Client: The target is a DNA-binding protein H-NS-like N-terminal domain-containing protein from Gammaproteobacteria.

Target sequence: MTEKERWIYLFKEGGNVDLDNPPEILDTKEMRQVMNVLRRFSENKADSLLYQSRLDAVFKENTYIHELEEAKKGMEQAIKEKEQEKKEKEQEKKEKEEAQEKLNNLLLSLKEKGIDIDDV

Starting binder: SKRARIRMVEAMRSMLEKDFEEIEKLEVKSEDVKDLKRIMKRMLKTFLETVEDFKEDPDSDEDLELLIRMFKYFGILYVDFKKEIKEEEEEEQ

Structure prediction before any mutation:
């Protein structure tokens, strides 16, 4: 039985534990002290309010950070899309230049043979 | 999402580590309060180990629920610890 398993048992079954006759897994001095603290806490509403404030702080920070991460993901995706568009434009430019060069070479070859397709 | 879950767990860790650093600075006189401090240290150790497990499997709802419960229960122990320390200080006067 690991410490992790002992904590899990306490969280699941702690509300049903008879402190005068605890199950073996919780029958330690330390677990008895924890259960006494939990009982005292449940009897004190002021402590509950302080505790709730701590939990709210965690959720507020998590919500804010989540919003920042979603904005960051959107910006990274836009940068990736822009980079892809740039690559596609560069490839299209290269293909256009190659076609133009091929045409120019053909026209030069025809001109050397005395065939002039000079219009259009 | 996995990043949001890890971010929440890290916020909880940061808060617990800060709380425990504060506790370590406080002079403790009674054996019951020393025992409570030791319990909180062991709970924090287990929490930190579970954080590392959760980072390897962030989709584990079981581990996330465990971390949230440990965070809540540590907070309860923390509040009780602070009350016990304040009572010790008042008894000295």

Consultant: All structures and binding effects discussed here are model predictions, and none is an experimental measurement.

Client: What does K83R do to the binder? K83, on helix 3, forms a salt bridge with target D47.

Consultant: Computed binding goes up, and this mutant becomes the baseline. Arginine keeps the bridge, despite lying near the like charge of target R40. Its broad guanidinium group may pair better with the carboxylate.

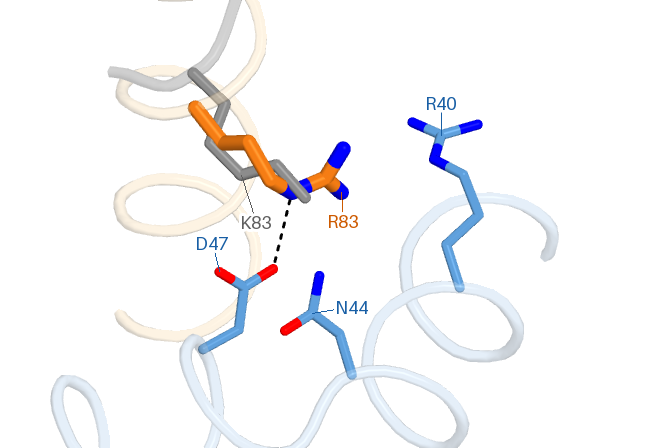
Close-up of K83R with target R40, N44 and D47, showing the old side chain in gray, the new one in orange and target residues in blue. The close-ups each come from a single predicted structure, whose polar contacts are dashed; the text follows the consensus of the predictions, so the two can differ.

Client: What about R7W+Y73K? Binder R7, on helix 1, rests against target I65, and Y73, on helix 3, against target F11 and L38.

Consultant: That mutant comes out far behind in the prediction, with no reliable placement from which to read contacts. Putting a charge against a hydrophobic patch is plausibly costly, but the tryptophan could also be responsible.

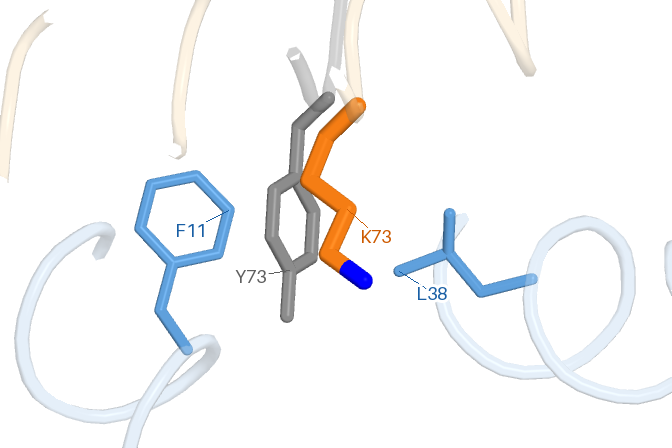
Close-up of Y73K with target F11 and L38.

Client: And D32E+V79I? On binder helix 2, D32 makes a backbone hydrogen bond with target Q33. On helix 3, V79 touches target D47, L50 and Y51.

Consultant: Computed binding goes up, so both swaps join the baseline. E32 keeps the hydrogen bond, while I79 retains the valine's contacts and also reaches target R54. The extra carbon may fill that space better, though neither swap can be credited alone.

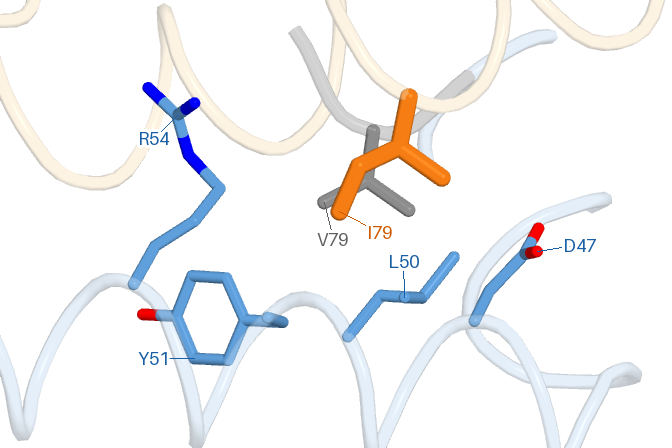
Close-up of V79I with target D47, L50, Y51 and R54.

Client: Suppose we make I79L+D80N. Binder I79 has those contacts, and D80 lies against target V37 and pairs with target R40.

Consultant: Computed binding goes down sharply. L79 holds only target L50, and N80 stays on V37 but loses the salt bridge. Either the altered branching or the missing charge could account for the drop.

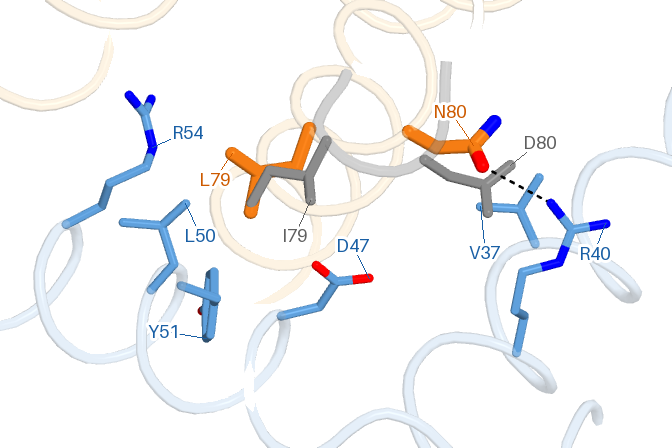
Close-up of I79L+D80N with target V37, R40, D47, L50, Y51 and R54.

Client: How about A4Q? Binder A4, early in helix 1, has no consistent contact with the target.

Consultant: The prediction is essentially level, and the baseline stays. Glutamine finds no lasting partner either, which probably explains why it matters so little.

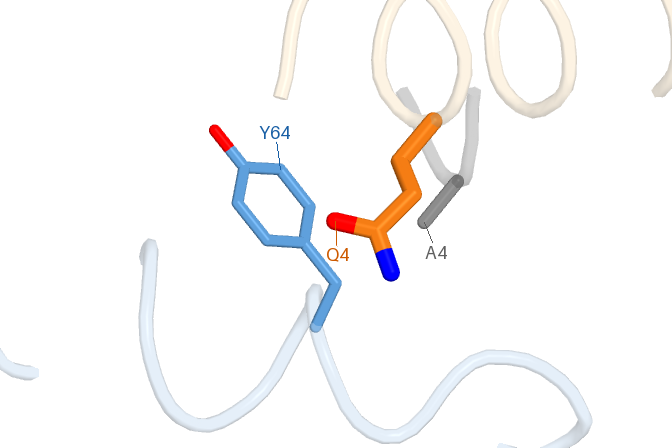
Close-up of A4Q with target Y64.

Client: What happens with F71L? Binder F71, on helix 3, sits against target L55, V58 and F59.

Consultant: Down goes computed binding, by a wide margin. Leucine touches only V58, and binder R69 loses its hydrogen bond to the backbone of target F11. Being hydrophobic is apparently not enough here: the ring seems needed to span the patch.

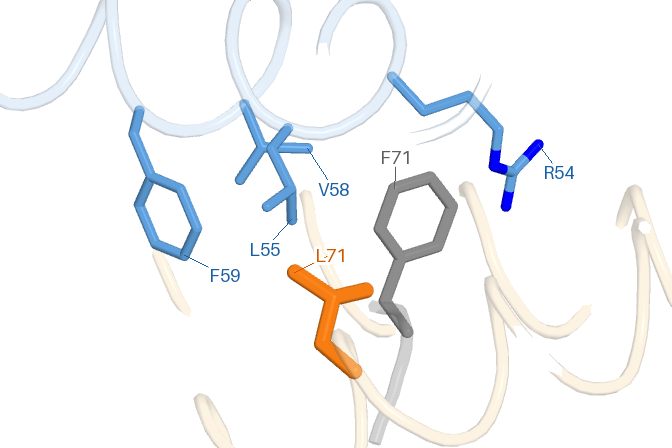
Close-up of F71L with target R54, L55, V58 and F59.

Client: Take L36V+D80I. Binder L36, on helix 2, grazes target Q33 and V37, while D80 has its V37 contact and R40 salt bridge.

Consultant: It comes out far behind in the prediction. V36 only brushes V37, and I80 touches target V37 and F41 but cannot pair with R40. Both mutants that remove this acid fare poorly, suggesting that the charge matters, although each carries another swap.

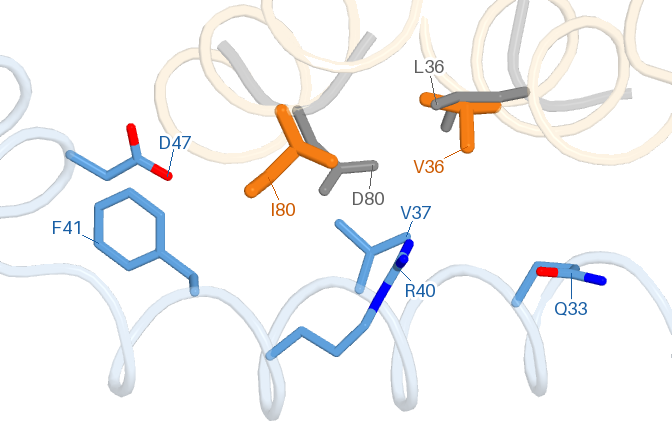
Close-up of L36V+D80I with target Q33, V37, R40, F41 and D47.

Client: What of A11Y? Binder A11, on helix 1, makes only glancing contact with target V58.

Consultant: Computed binding goes down. Tyrosine lies against target V58 and E61, but binder M12 and F71 lose target F59, and binder I79 loses target R54. The bulky ring may gain its contacts by displacing more useful ones.

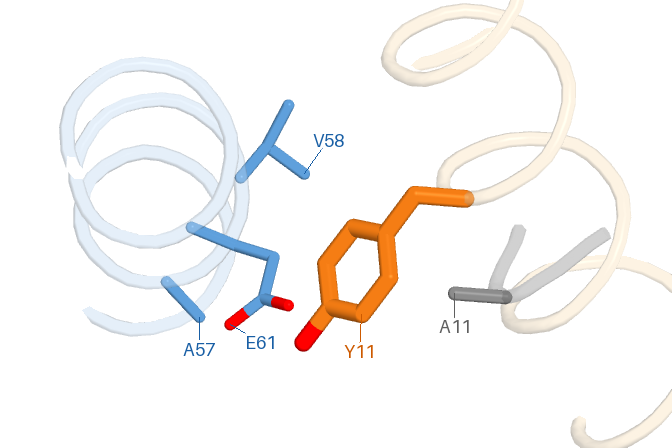
Close-up of A11Y with target A57, V58 and E61.

Client: And M8V+D19Y, both on binder helix 1? M8 touches target F59, and D19 forms a salt bridge with target R54.

Consultant: The pair falls far behind in the prediction. V8 still reaches F59, but Y19 has no stable partner, and binder M15 also comes away from R54. The lost bridge is a likely contributor, though the shorter valine may share the blame.

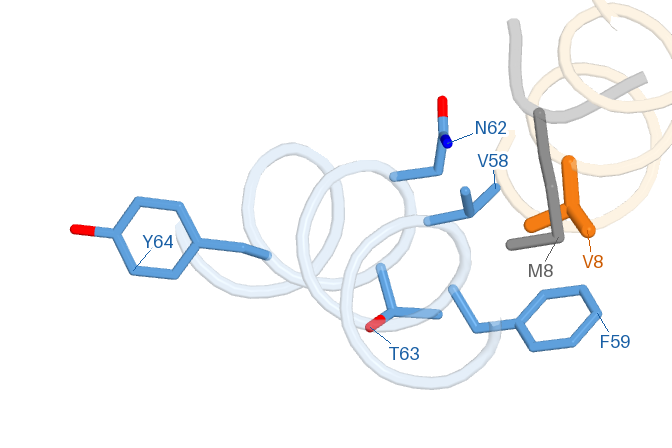
Close-up of M8V with target V58, F59, N62, T63 and Y64.

Client: What if we apply R83K to the baseline? Binder R83 is paired with target D47.

Consultant: Computed binding goes down. Lysine still forms the bridge and lies against D47, so the contacts alone don't explain the loss. It does agree with the earlier swap in the opposite direction: the predictions prefer arginine here.

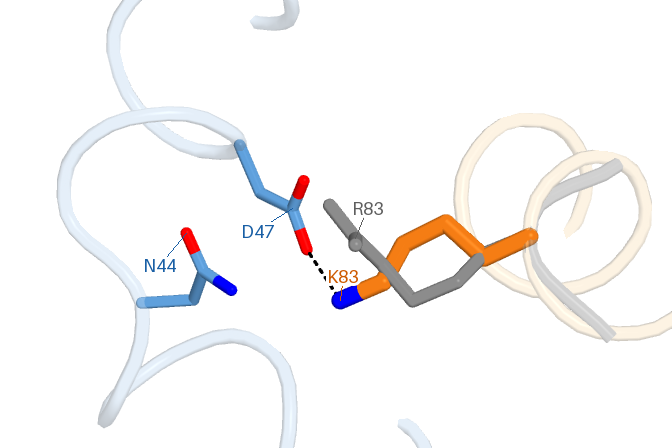
Close-up of R83K with target N44 and D47.

Client: Consider L64W+I79Y, on binder helix 3. L64 has no regular target contact, while I79 nestles among target D47, L50, Y51 and R54.

Consultant: There is a large drop in computed binding. W64 remains off the interface, and Y79 merely skims L50, Y51 and R54. Tyrosine may be too big for a site that accommodates isoleucine, though the tryptophan could also disturb the binder's own packing.

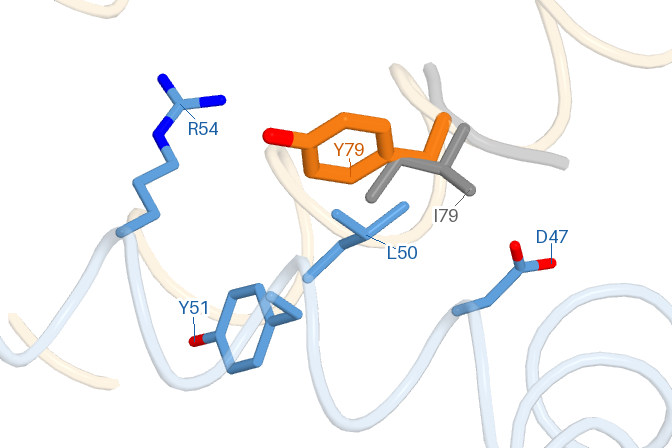
Close-up of I79Y with target D47, L50, Y51 and R54.

Client: How does G75Q fare? Binder G75, on helix 3, scarcely touches target R54.

Consultant: It comes out ahead in the prediction and enters the baseline. Glutamine lies against target Y51 and hydrogen-bonds to R54. It seems to fill space that glycine leaves empty, with an amide suited to the arginine. It also favors a helix more than glycine does.

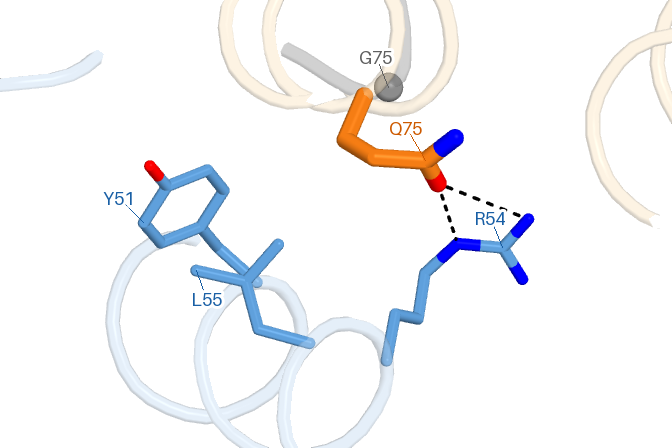
Close-up of G75Q with target Y51, R54 and L55.

Client: What about T46L? Binder T46, on helix 2, rests on target K4.

Consultant: Computed binding goes up, and L46 is carried forward. Leucine also rests on K4, perhaps suiting the lysine's hydrocarbon stretch and the binder's helix better. Elsewhere, binder L36 gains target V37, binder M43 gains target F11, and binder E62 pairs with target K12. Salt bridges to target K4 and K29 are lost, so the benefit may reflect a wider resettling.

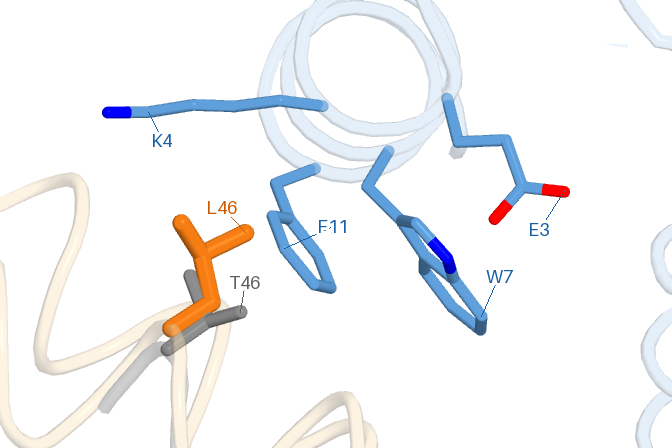
Close-up of T46L with target E3, K4, W7 and F11.

Client: And I76L? Binder I76, on helix 3, fits against target L38, F41 and Y51.

Consultant: This mutant comes out behind in the prediction. Leucine keeps the aromatic neighbors but loses L38. The two side chains are the same size, so where they branch probably decides the fit.

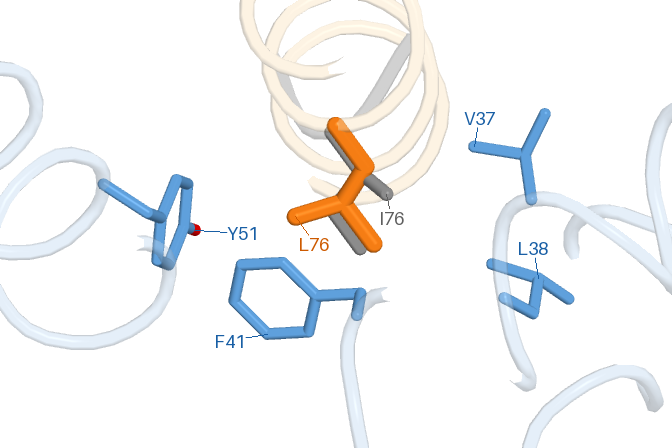
Close-up of I76L with target V37, L38, F41 and Y51.

Client: What does R69N+Y78F do, on binder helix 3? R69 touches target F11 and K12 and hydrogen-bonds to their backbone. Y78 leans on target R54.

Consultant: Computed binding holds about steady, so neither swap is kept. N69 retains its packing and hydrogen bond with F11 but gives up K12, and F78 still leans on R54. The K12 contact and the tyrosine hydroxyl look dispensable, unless the swaps offset each other.

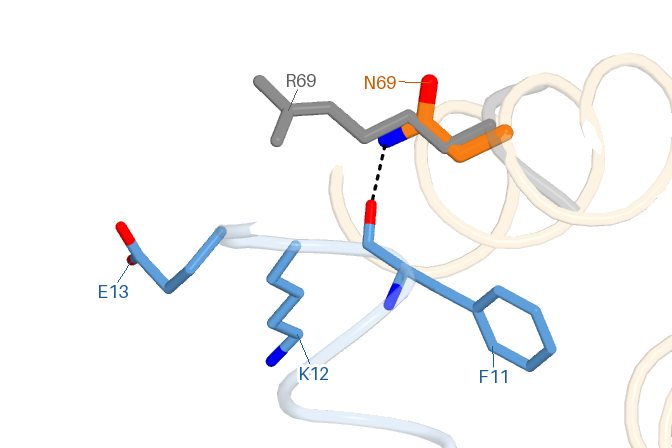
Close-up of R69N with target F11, K12 and E13.

Client: How about L36Y? In the baseline, binder L36 lies against target V37.

Consultant: It ends up roughly even in the prediction and is not adopted. Tyrosine keeps V37 and hydrogen-bonds to target R40, but binder E32 loses its salt bridge to that arginine. One polar partner may simply replace another.

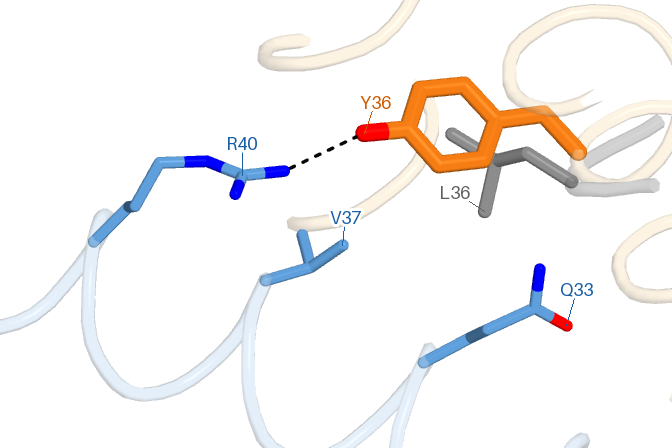
Close-up of L36Y with target Q33, V37 and R40.

Client: And L77G? Binder L77, on helix 3, also touches target V37.

Consultant: Computed binding hardly moves, and the baseline stands. Glycine has only a faint contact with V37, suggesting that the leucine adds little at the interface. The result doesn't establish that the binder would fold as well with glycine inside a helix.

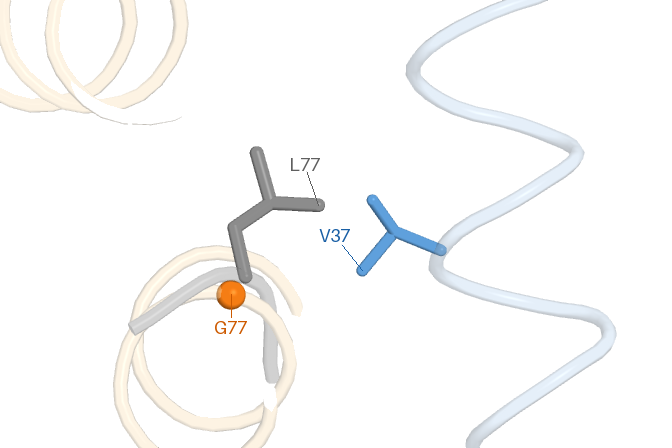
Close-up of L77G with target V37.

Client: What happens with D19Q? Binder D19 has its salt bridge with target R54.

Consultant: Computed binding goes down. Glutamine only grazes R54, and binder Q75 loses its hydrogen bond to the same residue. The acid may hold the arginine in place for other partners, which also fits the poor showing of the mutant containing D19Y.

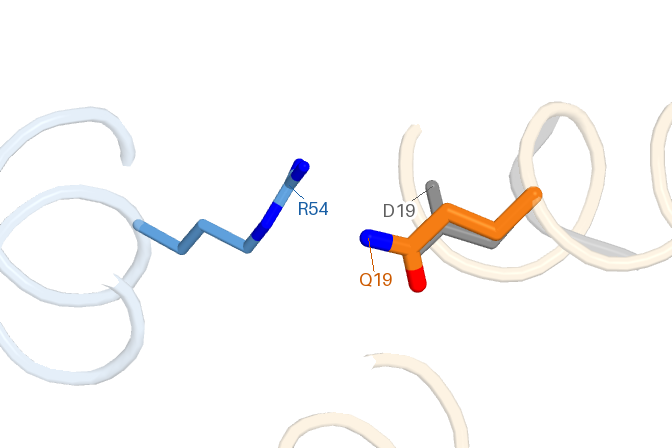
Close-up of D19Q with target R54.

Client: What about R42P? Binder R42, on helix 2, forms salt bridges with target E3 and E30.

Consultant: The prediction is about unchanged, and arginine stays. Proline makes no persistent target contact, so those bridges appear to contribute little, perhaps because water competes for the charges. Proline usually disrupts helices, so I would treat this tolerance cautiously.

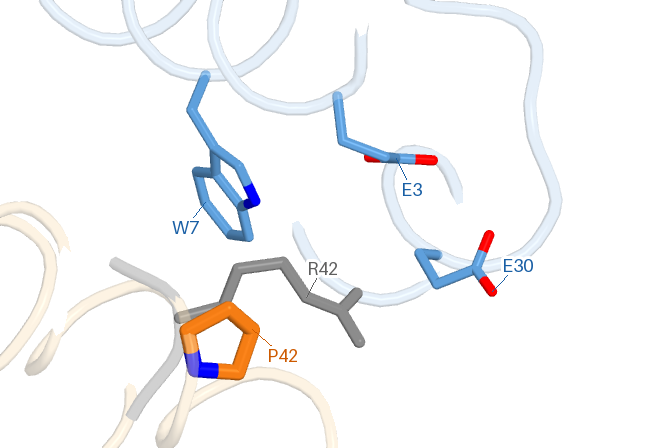
Close-up of R42P with target E3, W7 and E30.

Client: Which design is best overall?

Consultant: The baseline carrying D32E+T46L+G75Q+V79I+K83R. It comes out far ahead of the starting binder in the prediction, and its interface is modelled with confidence.

Its sequence is: SKRARIRMVEAMRSMLEKDFEEIEKLEVKSEEVKDLKRIMKRMLKLFLETVEDFKEDPDSDEDLELLIRMFKYFQILYIDFKREIKEEEEEEQ

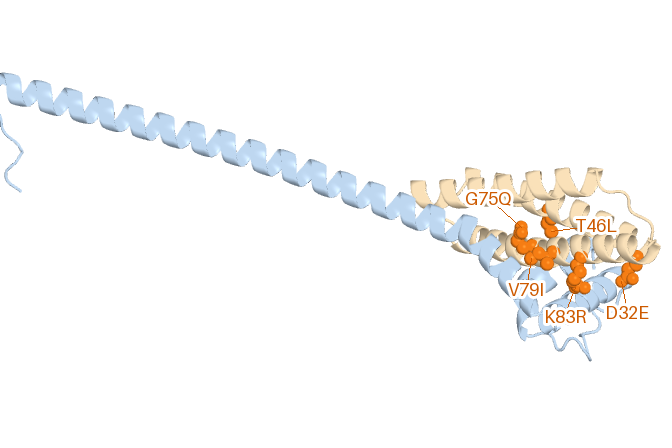
The whole final complex, with the target in pale blue, the binder in pale orange and side chains that differ from the start as orange spheres.

Client: So what does this target want from a binder?

Consultant: The predictions favor closely fitted hydrophobic side chains along binder helix 3. Position 71 wants phenylalanine across target L55, V58 and F59, and position 76 wants isoleucine against target L38, F41 and Y51. Isoleucine at 79, beside target L50 and Y51, and tyrosine at 73, on target F11 and L38, also look important, though that evidence comes from paired swaps. On binder helix 2, leucine is preferred to threonine at 46.

Around that packing, they favor specific polar partners: binder D19 and Q75 for target R54, binder R83 for target D47, and probably binder D80 for target R40. Binder positions 4, 36, 42 and 77, and the pair 69 and 78, tolerate certain swaps without a predicted gain.

They argue against shrinking binder F71, treating leucine and isoleucine as interchangeable, putting a bulky ring at binder position 11 or probably 79, and neutralizing the acids that face the target's arginines.